# Reading a nanobody interface on a DUF3168 protein

A glutamate stands out from a helix on our target, a charged side chain with alanine and leucine for neighbors. The target is a DUF3168 domain-containing protein from Amycolatopsis, possibly one domain of it, and the binder is a nanobody. None of these binders has been made or assayed, so all structures and binding effects are predictions.

Target sequence: MELLGPFPDAEDFALALLESAGPTALATPEVIAPPLVVIRRTGGSDDAITDIPRIQVDCYGATRRQAADLAEQCRQLVIASPATGFDHVSIDQSWTESAPVFVPYGDPASQRVTATYRLALRRAR

Starting nanobody: QVQLVESGGGSAQPGGSLRLSCAVSGSTSNLLSMGWFRQAPGKQRELVARIASRIDFANYADSVKGRFTISRDNGWNTVYLQSNSLKPEDSAVYYCNVSIWRRGRSMPDRYWGQGTQVTVSS

Predicted structure:
């Protein structure tokens, strides 16, 4: 019996997509050294062919402007991502589910902007 | 592995131009981005410009926008920094950087060149 393999790791591909904006990580470090982009899959849906993850992107800056600029660069990368691919996976479609918004973070030395995106990922082969 | 060799540094007058080049050799499978950073004495290393390999996107430091342009050849063997309208504040060691995706890592591998000095007369 032959089963379809697992969908590609959505967090890995979001990291590859967004690292051009700044330093990226898949877990929030204990000490945040801005600038930093932290990426998490928070859910999603799929059919037999396409995985559609929900990706939360937290952008940390030393100032509100740095955090906002980083978040905007991430948003531009997501908008430009359809028809791109990586490691035998293609991004068919993307959109903003929750636009970048400033979210208070307990450390006054760091500012945080959070957004949520959807990426339609398909195995290219 | 990946090896980086910068060239094109040197001395310039205020308002002048320099073109920095970085030759990239070794395995660049899974290349994510190439870029330029700089570090002046007593200062932290800062991003100057970065260009993504798989999407039409370039990022510049505010201090160089409109004056510096990052580019690359079609094969991604060389990344360039065209540095126009140079100021004494641009004096620094400039480092070439590439980012490579590796499966199973929580962040990309980053490779650095040895640096090339840019000096702009005051």

Numbering is sequential along each chain, without an antibody scheme. The glutamate is target E19, and it hydrogen-bonds to binder S33 and S99. Nearby, binder L32 and W101 cover target A16 and F86, while binder I55 and F57 rest on target L77. Every swap is in the binder and is judged against the current lead, initially this sequence.

## F to L at position 57

In CDR2, F57 lies against target S20, Q73 and L77. Leucine brings a large predicted loss, and no reliable pose emerges. Hydrophobicity alone seems insufficient: spanning this patch may take a broad, flat ring.

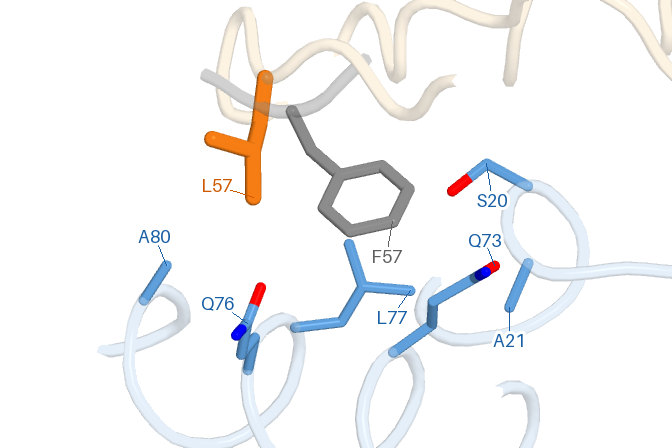
F to L at position 57 near target S20, Q73 and L77, with the old side chain gray, the new one orange and target residues blue. Each close-up shows one of several predicted models, with close polar atoms joined by dashes; some don't hold up in repeat predictions, and the text doesn't count them.

## N to M at position 30

N30, in CDR1, touches target F86. Predicted affinity is essentially unchanged, so the current lead stays. Methionine also reaches target D87, but a nonpolar chain probably gains little beside a carboxylate.

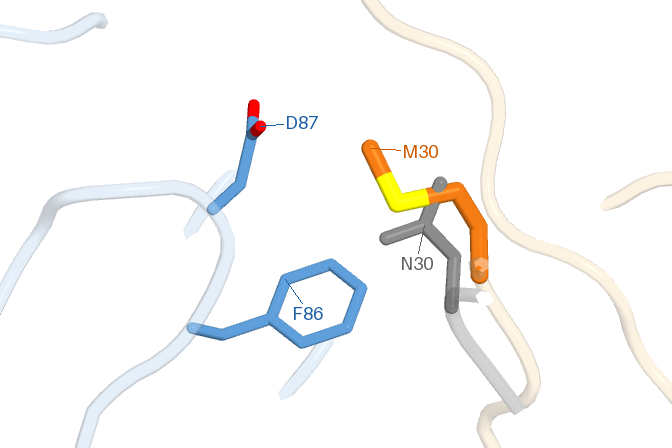
N to M at position 30, with target F86 and D87.

## N to D at position 30, L to S at 32, S to E at 33

These CDR1 residues meet the target at F86 (N30), at A16, E19 and F86 (L32), and at E19 (S33). Predicted affinity falls sharply, with no dependable pose. Lost nonpolar packing and a new acid facing target E19 are both plausible causes.

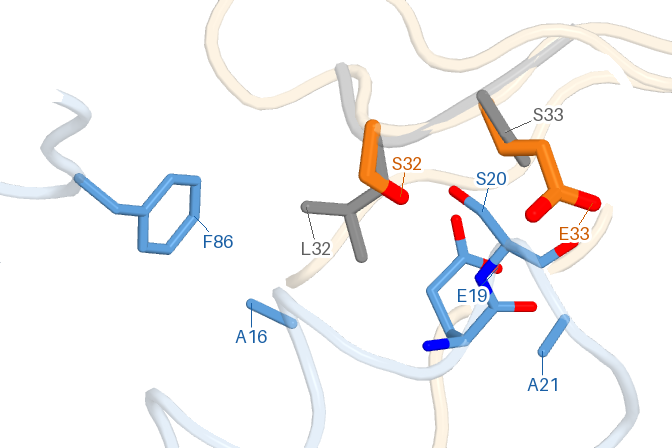
L to S at 32 and S to E at 33, near target A16, E19 and F86.

## S to G at position 106

S106, in CDR3, only grazes target L15, T24, A25 and L26. The result is a predicted gain, and this variant becomes the current lead. G106 forms a backbone-to-backbone hydrogen bond with target L26, perhaps because glycine lets the loop settle closer.

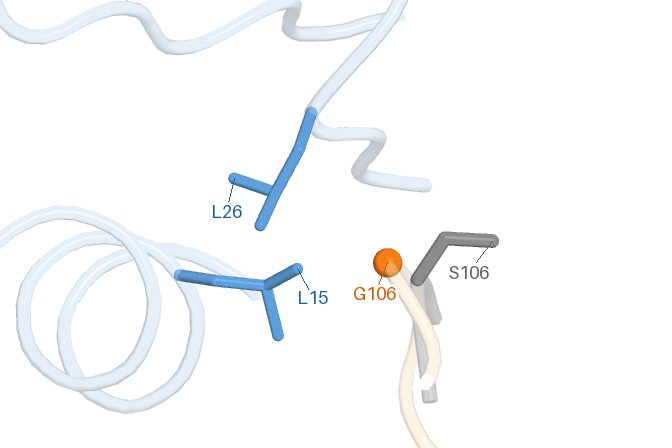
S to G at position 106, with target L15 and L26.

## F to I at position 57, S to L at 99, P to N at 108

F57 covers target S20, Q73 and L77, S99 hydrogen-bonds to target E19, and P108 sits against target L15 and E19. Together the swaps give a large predicted loss and no credible pose. Losing the ring could suffice, as with leucine, though the effects cannot be separated.

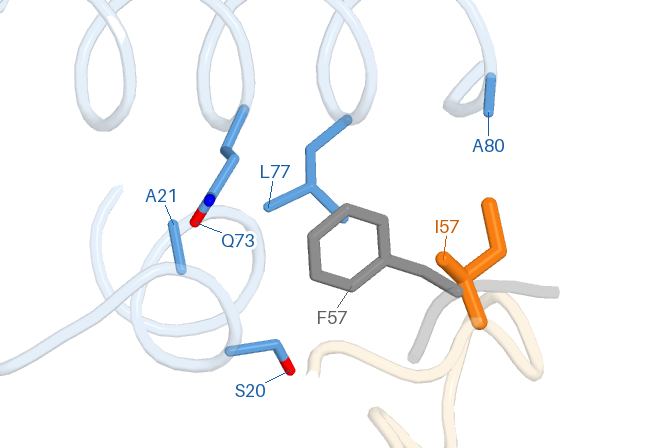
F to I at position 57, near target S20, Q73 and L77.

## S to K at position 33

S33 offers its hydroxyl to target E19. With lysine, predicted affinity rises, and K33 joins G106 in the current lead.

The lysine lies along target E19 and S20 without a modelled salt bridge. Binder R50 gains hydrogen bonds to the backbone of target S20 and A21, and binder I55 reaches target A80, while binder F57, N59 and G104 give up contacts. The benefit may come from this rearrangement, or from positive charge near the glutamate.

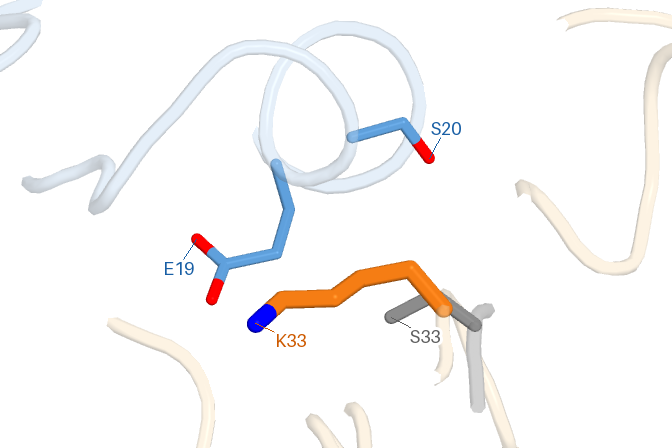
S to K at position 33, with target E19 and S20.

## G to P at position 106

G106 holds the backbone bond to target L26. Proline produces a predicted loss, so glycine stays. The bond survives, binder F57 regains target S20, and binder I55 loses target S81. These shifts do not clearly explain the result.

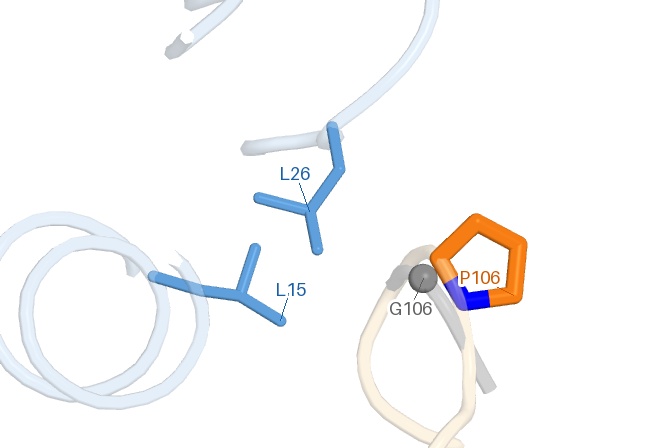
G to P at position 106, with target L15 and L26.

## K to A at position 33, R to P at 50, A to V at 52

K33 lies along target E19 and S20, R50 bonds to the backbone of target S20 and A21, and A52 brushes S20. The predicted loss is large, and the binder finds no convincing placement. Two positive charges vanish near the glutamate, and proline may also distort the binder's strand.

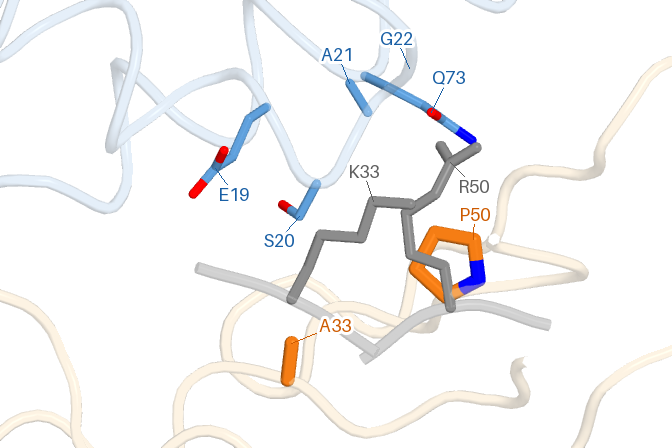
R to P at 50 and K to A at 33, near target E19, S20 and A21.

## L to R at position 32, N to T at 59, P to N at 108

L32 contacts target A16, E19 and F86, N59 hydrogen-bonds to target Q73, and P108 adjoins target L15. Predicted affinity falls steeply, leaving the pose uncertain. Two nonpolar contact residues turn polar, a likely cost, but no single swap can be blamed.

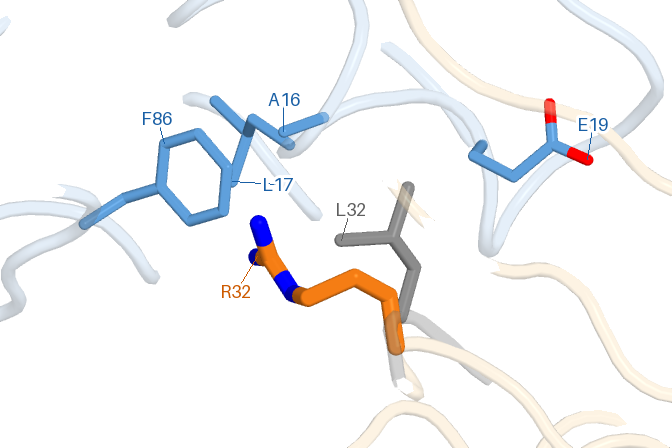
L to R at position 32, near target A16, E19 and F86.

## L to V at position 32, M to Y at 107, R to Q at 110

L32 sits on target A16, E19 and F86, and M107 on target A25. R110 forms a salt bridge with target E19 and also contacts P23 and T24. This combination suffers a large predicted loss.

V32 keeps leucine's partners, but Y107 only skims target L15 and T24, and Q110 trades the salt bridge for a hydrogen bond. Binder G106 also lets go of target L26. A looser CDR3 may outweigh the new contacts in CDR2.

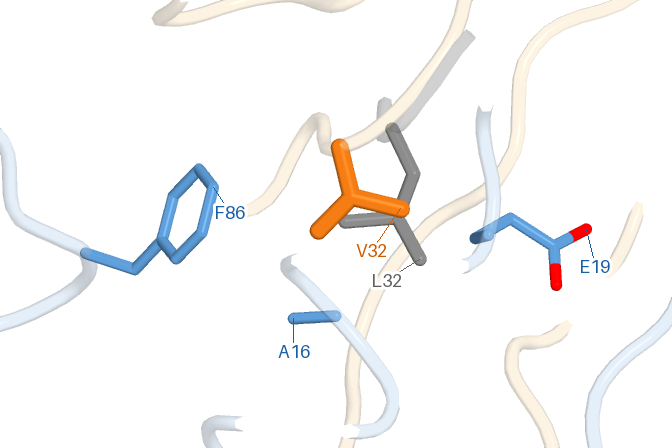
L to V at position 32, with target A16, E19 and F86.

## F to N at position 57

F57 now rests on target Q73 and L77. Asparagine makes predicted affinity fall a long way, and no trustworthy pose remains. A small amide presumably cannot cover the leucine as the ring does.

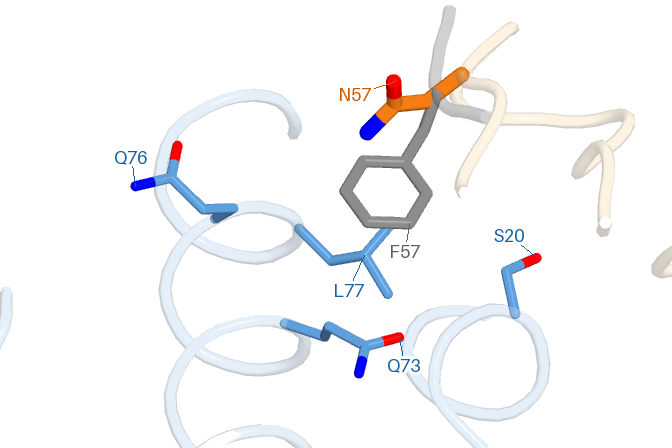
F to N at position 57, near target Q73 and L77.

## K to S at position 33, R to E at 103, G to P at 106

K33 touches target E19 and S20, R103 pairs with target D87, and G106 bonds to target L26. A large predicted loss follows, without a settled pose. Turning a salt bridge into facing negative charges is one plausible contributor.

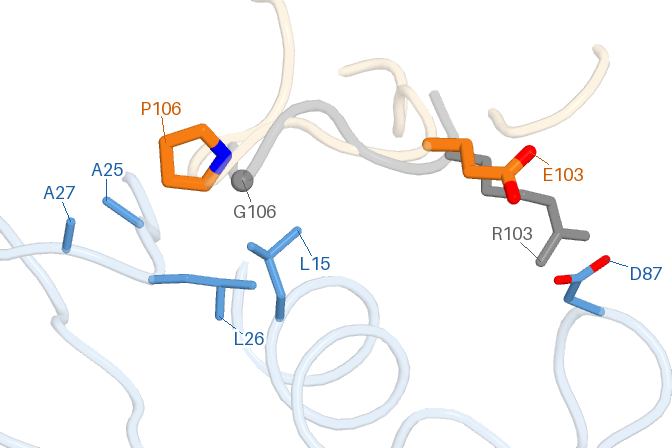
G to P at 106 and R to E at 103, near target L26 and D87.

## L to A at position 32

L32 bridges target A16 and F86, alongside E19. Trimming it to alanine causes a heavy predicted loss, and the complex has no reliable arrangement. A methyl group is probably too short to fill this space.

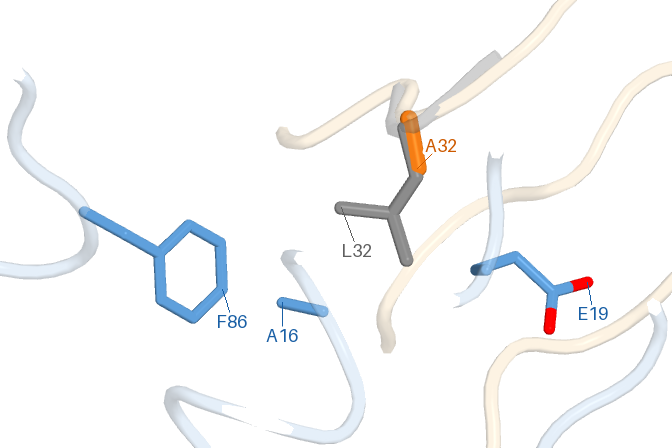
L to A at position 32, near target A16, E19 and F86.

## L to S at position 32

The same leucine, on target A16, E19 and F86, now becomes serine. Predicted affinity again falls sharply, with no dependable pose. Serine is both small and polar, and this swap alone could account for the earlier CDR1 triple's result.

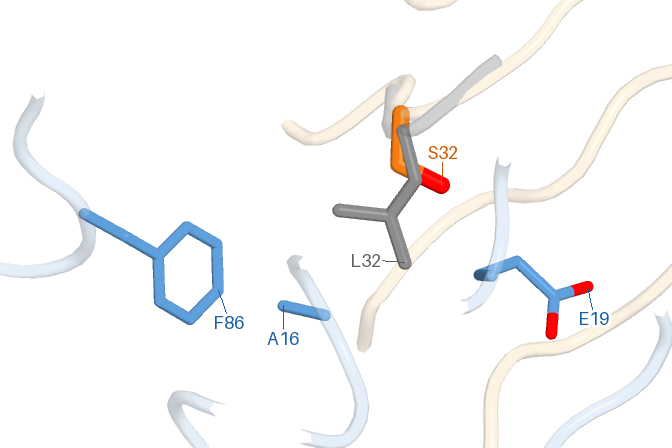
L to S at position 32, near target A16, E19 and F86.

## A to S at position 52, N to L at 59, R to P at 110

A52 skims target S20, N59 bonds to target Q73, and R110 engages target E19, P23 and T24. The outcome is a large predicted loss with no clear pose. Neither leucine nor proline can supply the old side-chain hydrogen bonds, which may be why.

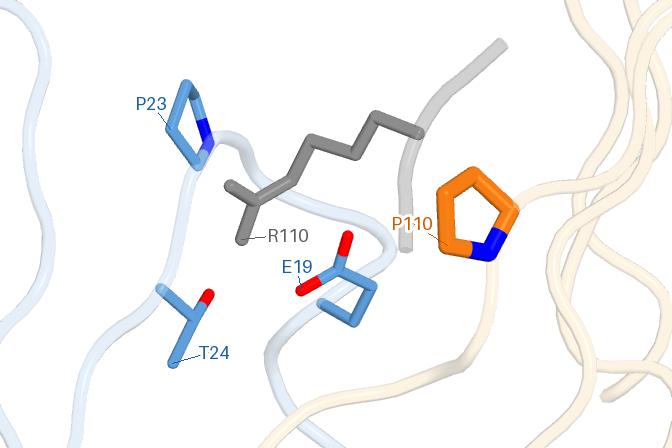
R to P at position 110, near target E19, P23 and T24.

## K to S at position 33, R to E at 102, G to P at 106

K33 lies on target E19 and S20, R102 has no persistent target contact, and G106 bonds to target L26. Predicted affinity rises, and all three swaps enter the current lead.

P106 now nestles against target D12, L15 and A16, and S33 bonds to target E19 again. Binder R50 exchanges its backbone bonds for a salt bridge with E19, while binder R54 engages target T84 and G85. E102 has no steady partner either.

Proline alone gave a predicted loss, as did these same swaps at 33 and 106 with E103. Context evidently matters: E102 might reshape the loop indirectly, but its effect is never tested alone.

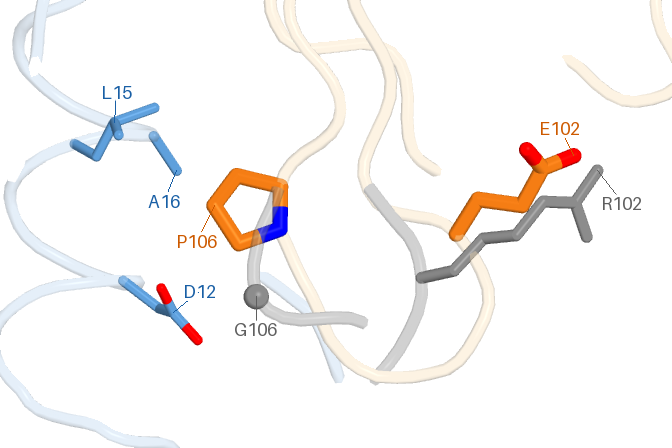
G to P at 106 and R to E at 102, with target D12, L15 and A16.

## N to K at position 59

N59 now hydrogen-bonds to the backbone of target A21. Lysine leads to a large predicted loss and no credible pose. The longer, charged chain may not fit where a compact amide does.

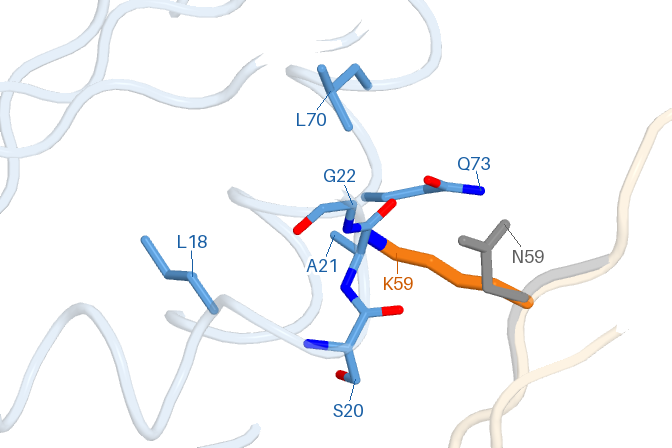
N to K at position 59, near target S20, A21 and Q73.

## P to K at position 106

P106 sits against target D12, L15 and A16. Predicted affinity falls markedly, so proline stays. The pose shifts, and K106 bonds through its backbone to target L26. Binder R103 gains a salt bridge with target D12, but binder R54 leaves target T84 and G85, and binder F57 leaves S20. In this background, proline probably holds the loop against the helix.

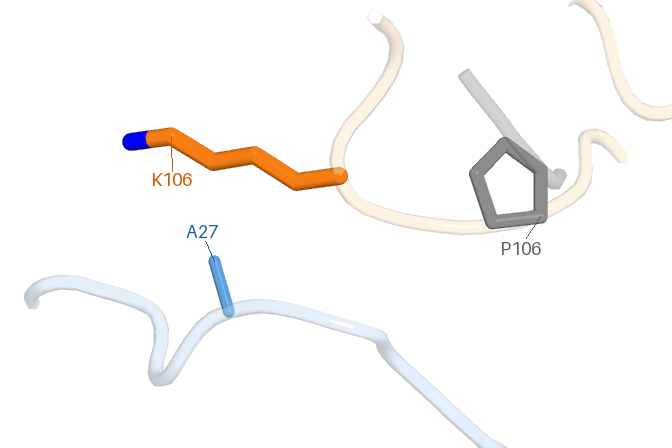
P to K at position 106, with target A27.

## What this target wants

The best design differs from the start by R to E at position 102 and S to P at position 106. Its predicted gain over the start is large, and its interface is modelled with confidence.

Final nanobody: QVQLVESGGGSAQPGGSLRLSCAVSGSTSNLLSMGWFRQAPGKQRELVARIASRIDFANYADSVKGRFTISRDNGWNTVYLQSNSLKPEDSAVYYCNVSIWERGRPMPDRYWGQGTQVTVSS

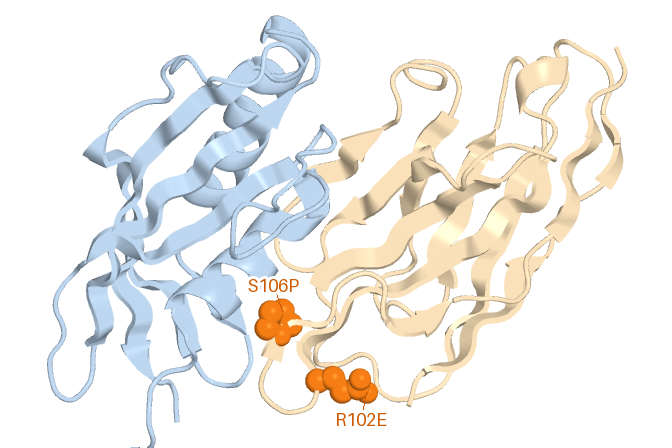
The final complex, with the target pale blue, the binder pale orange and side chains that differ from the start as orange spheres.

The predictions favor a sizeable nonpolar side chain at binder 32, between target A16 and F86, and an aromatic ring at binder 57, over target Q73 and L77. Binder I55 and W101 extend this packing, though neither was varied.

Around target E19, they favor hydrogen-bond donors and positive charge, here binder S33, S99 and R50, with lysine also suiting position 33. Binder R105 answers another acid, target D12. Position 59 does best with asparagine among the residues tried. Position 106 depends on its surroundings, with glycine preferred to proline alongside K33 and R102, and proline favored alongside S33 and E102.

The predictions argue against small side chains at 32, loss of the ring at 57, and lysine at 59 or in place of the final P106. On weaker evidence from combined swaps, they also discourage acids facing target E19 or D87, and removing the arginines at 50 and 110.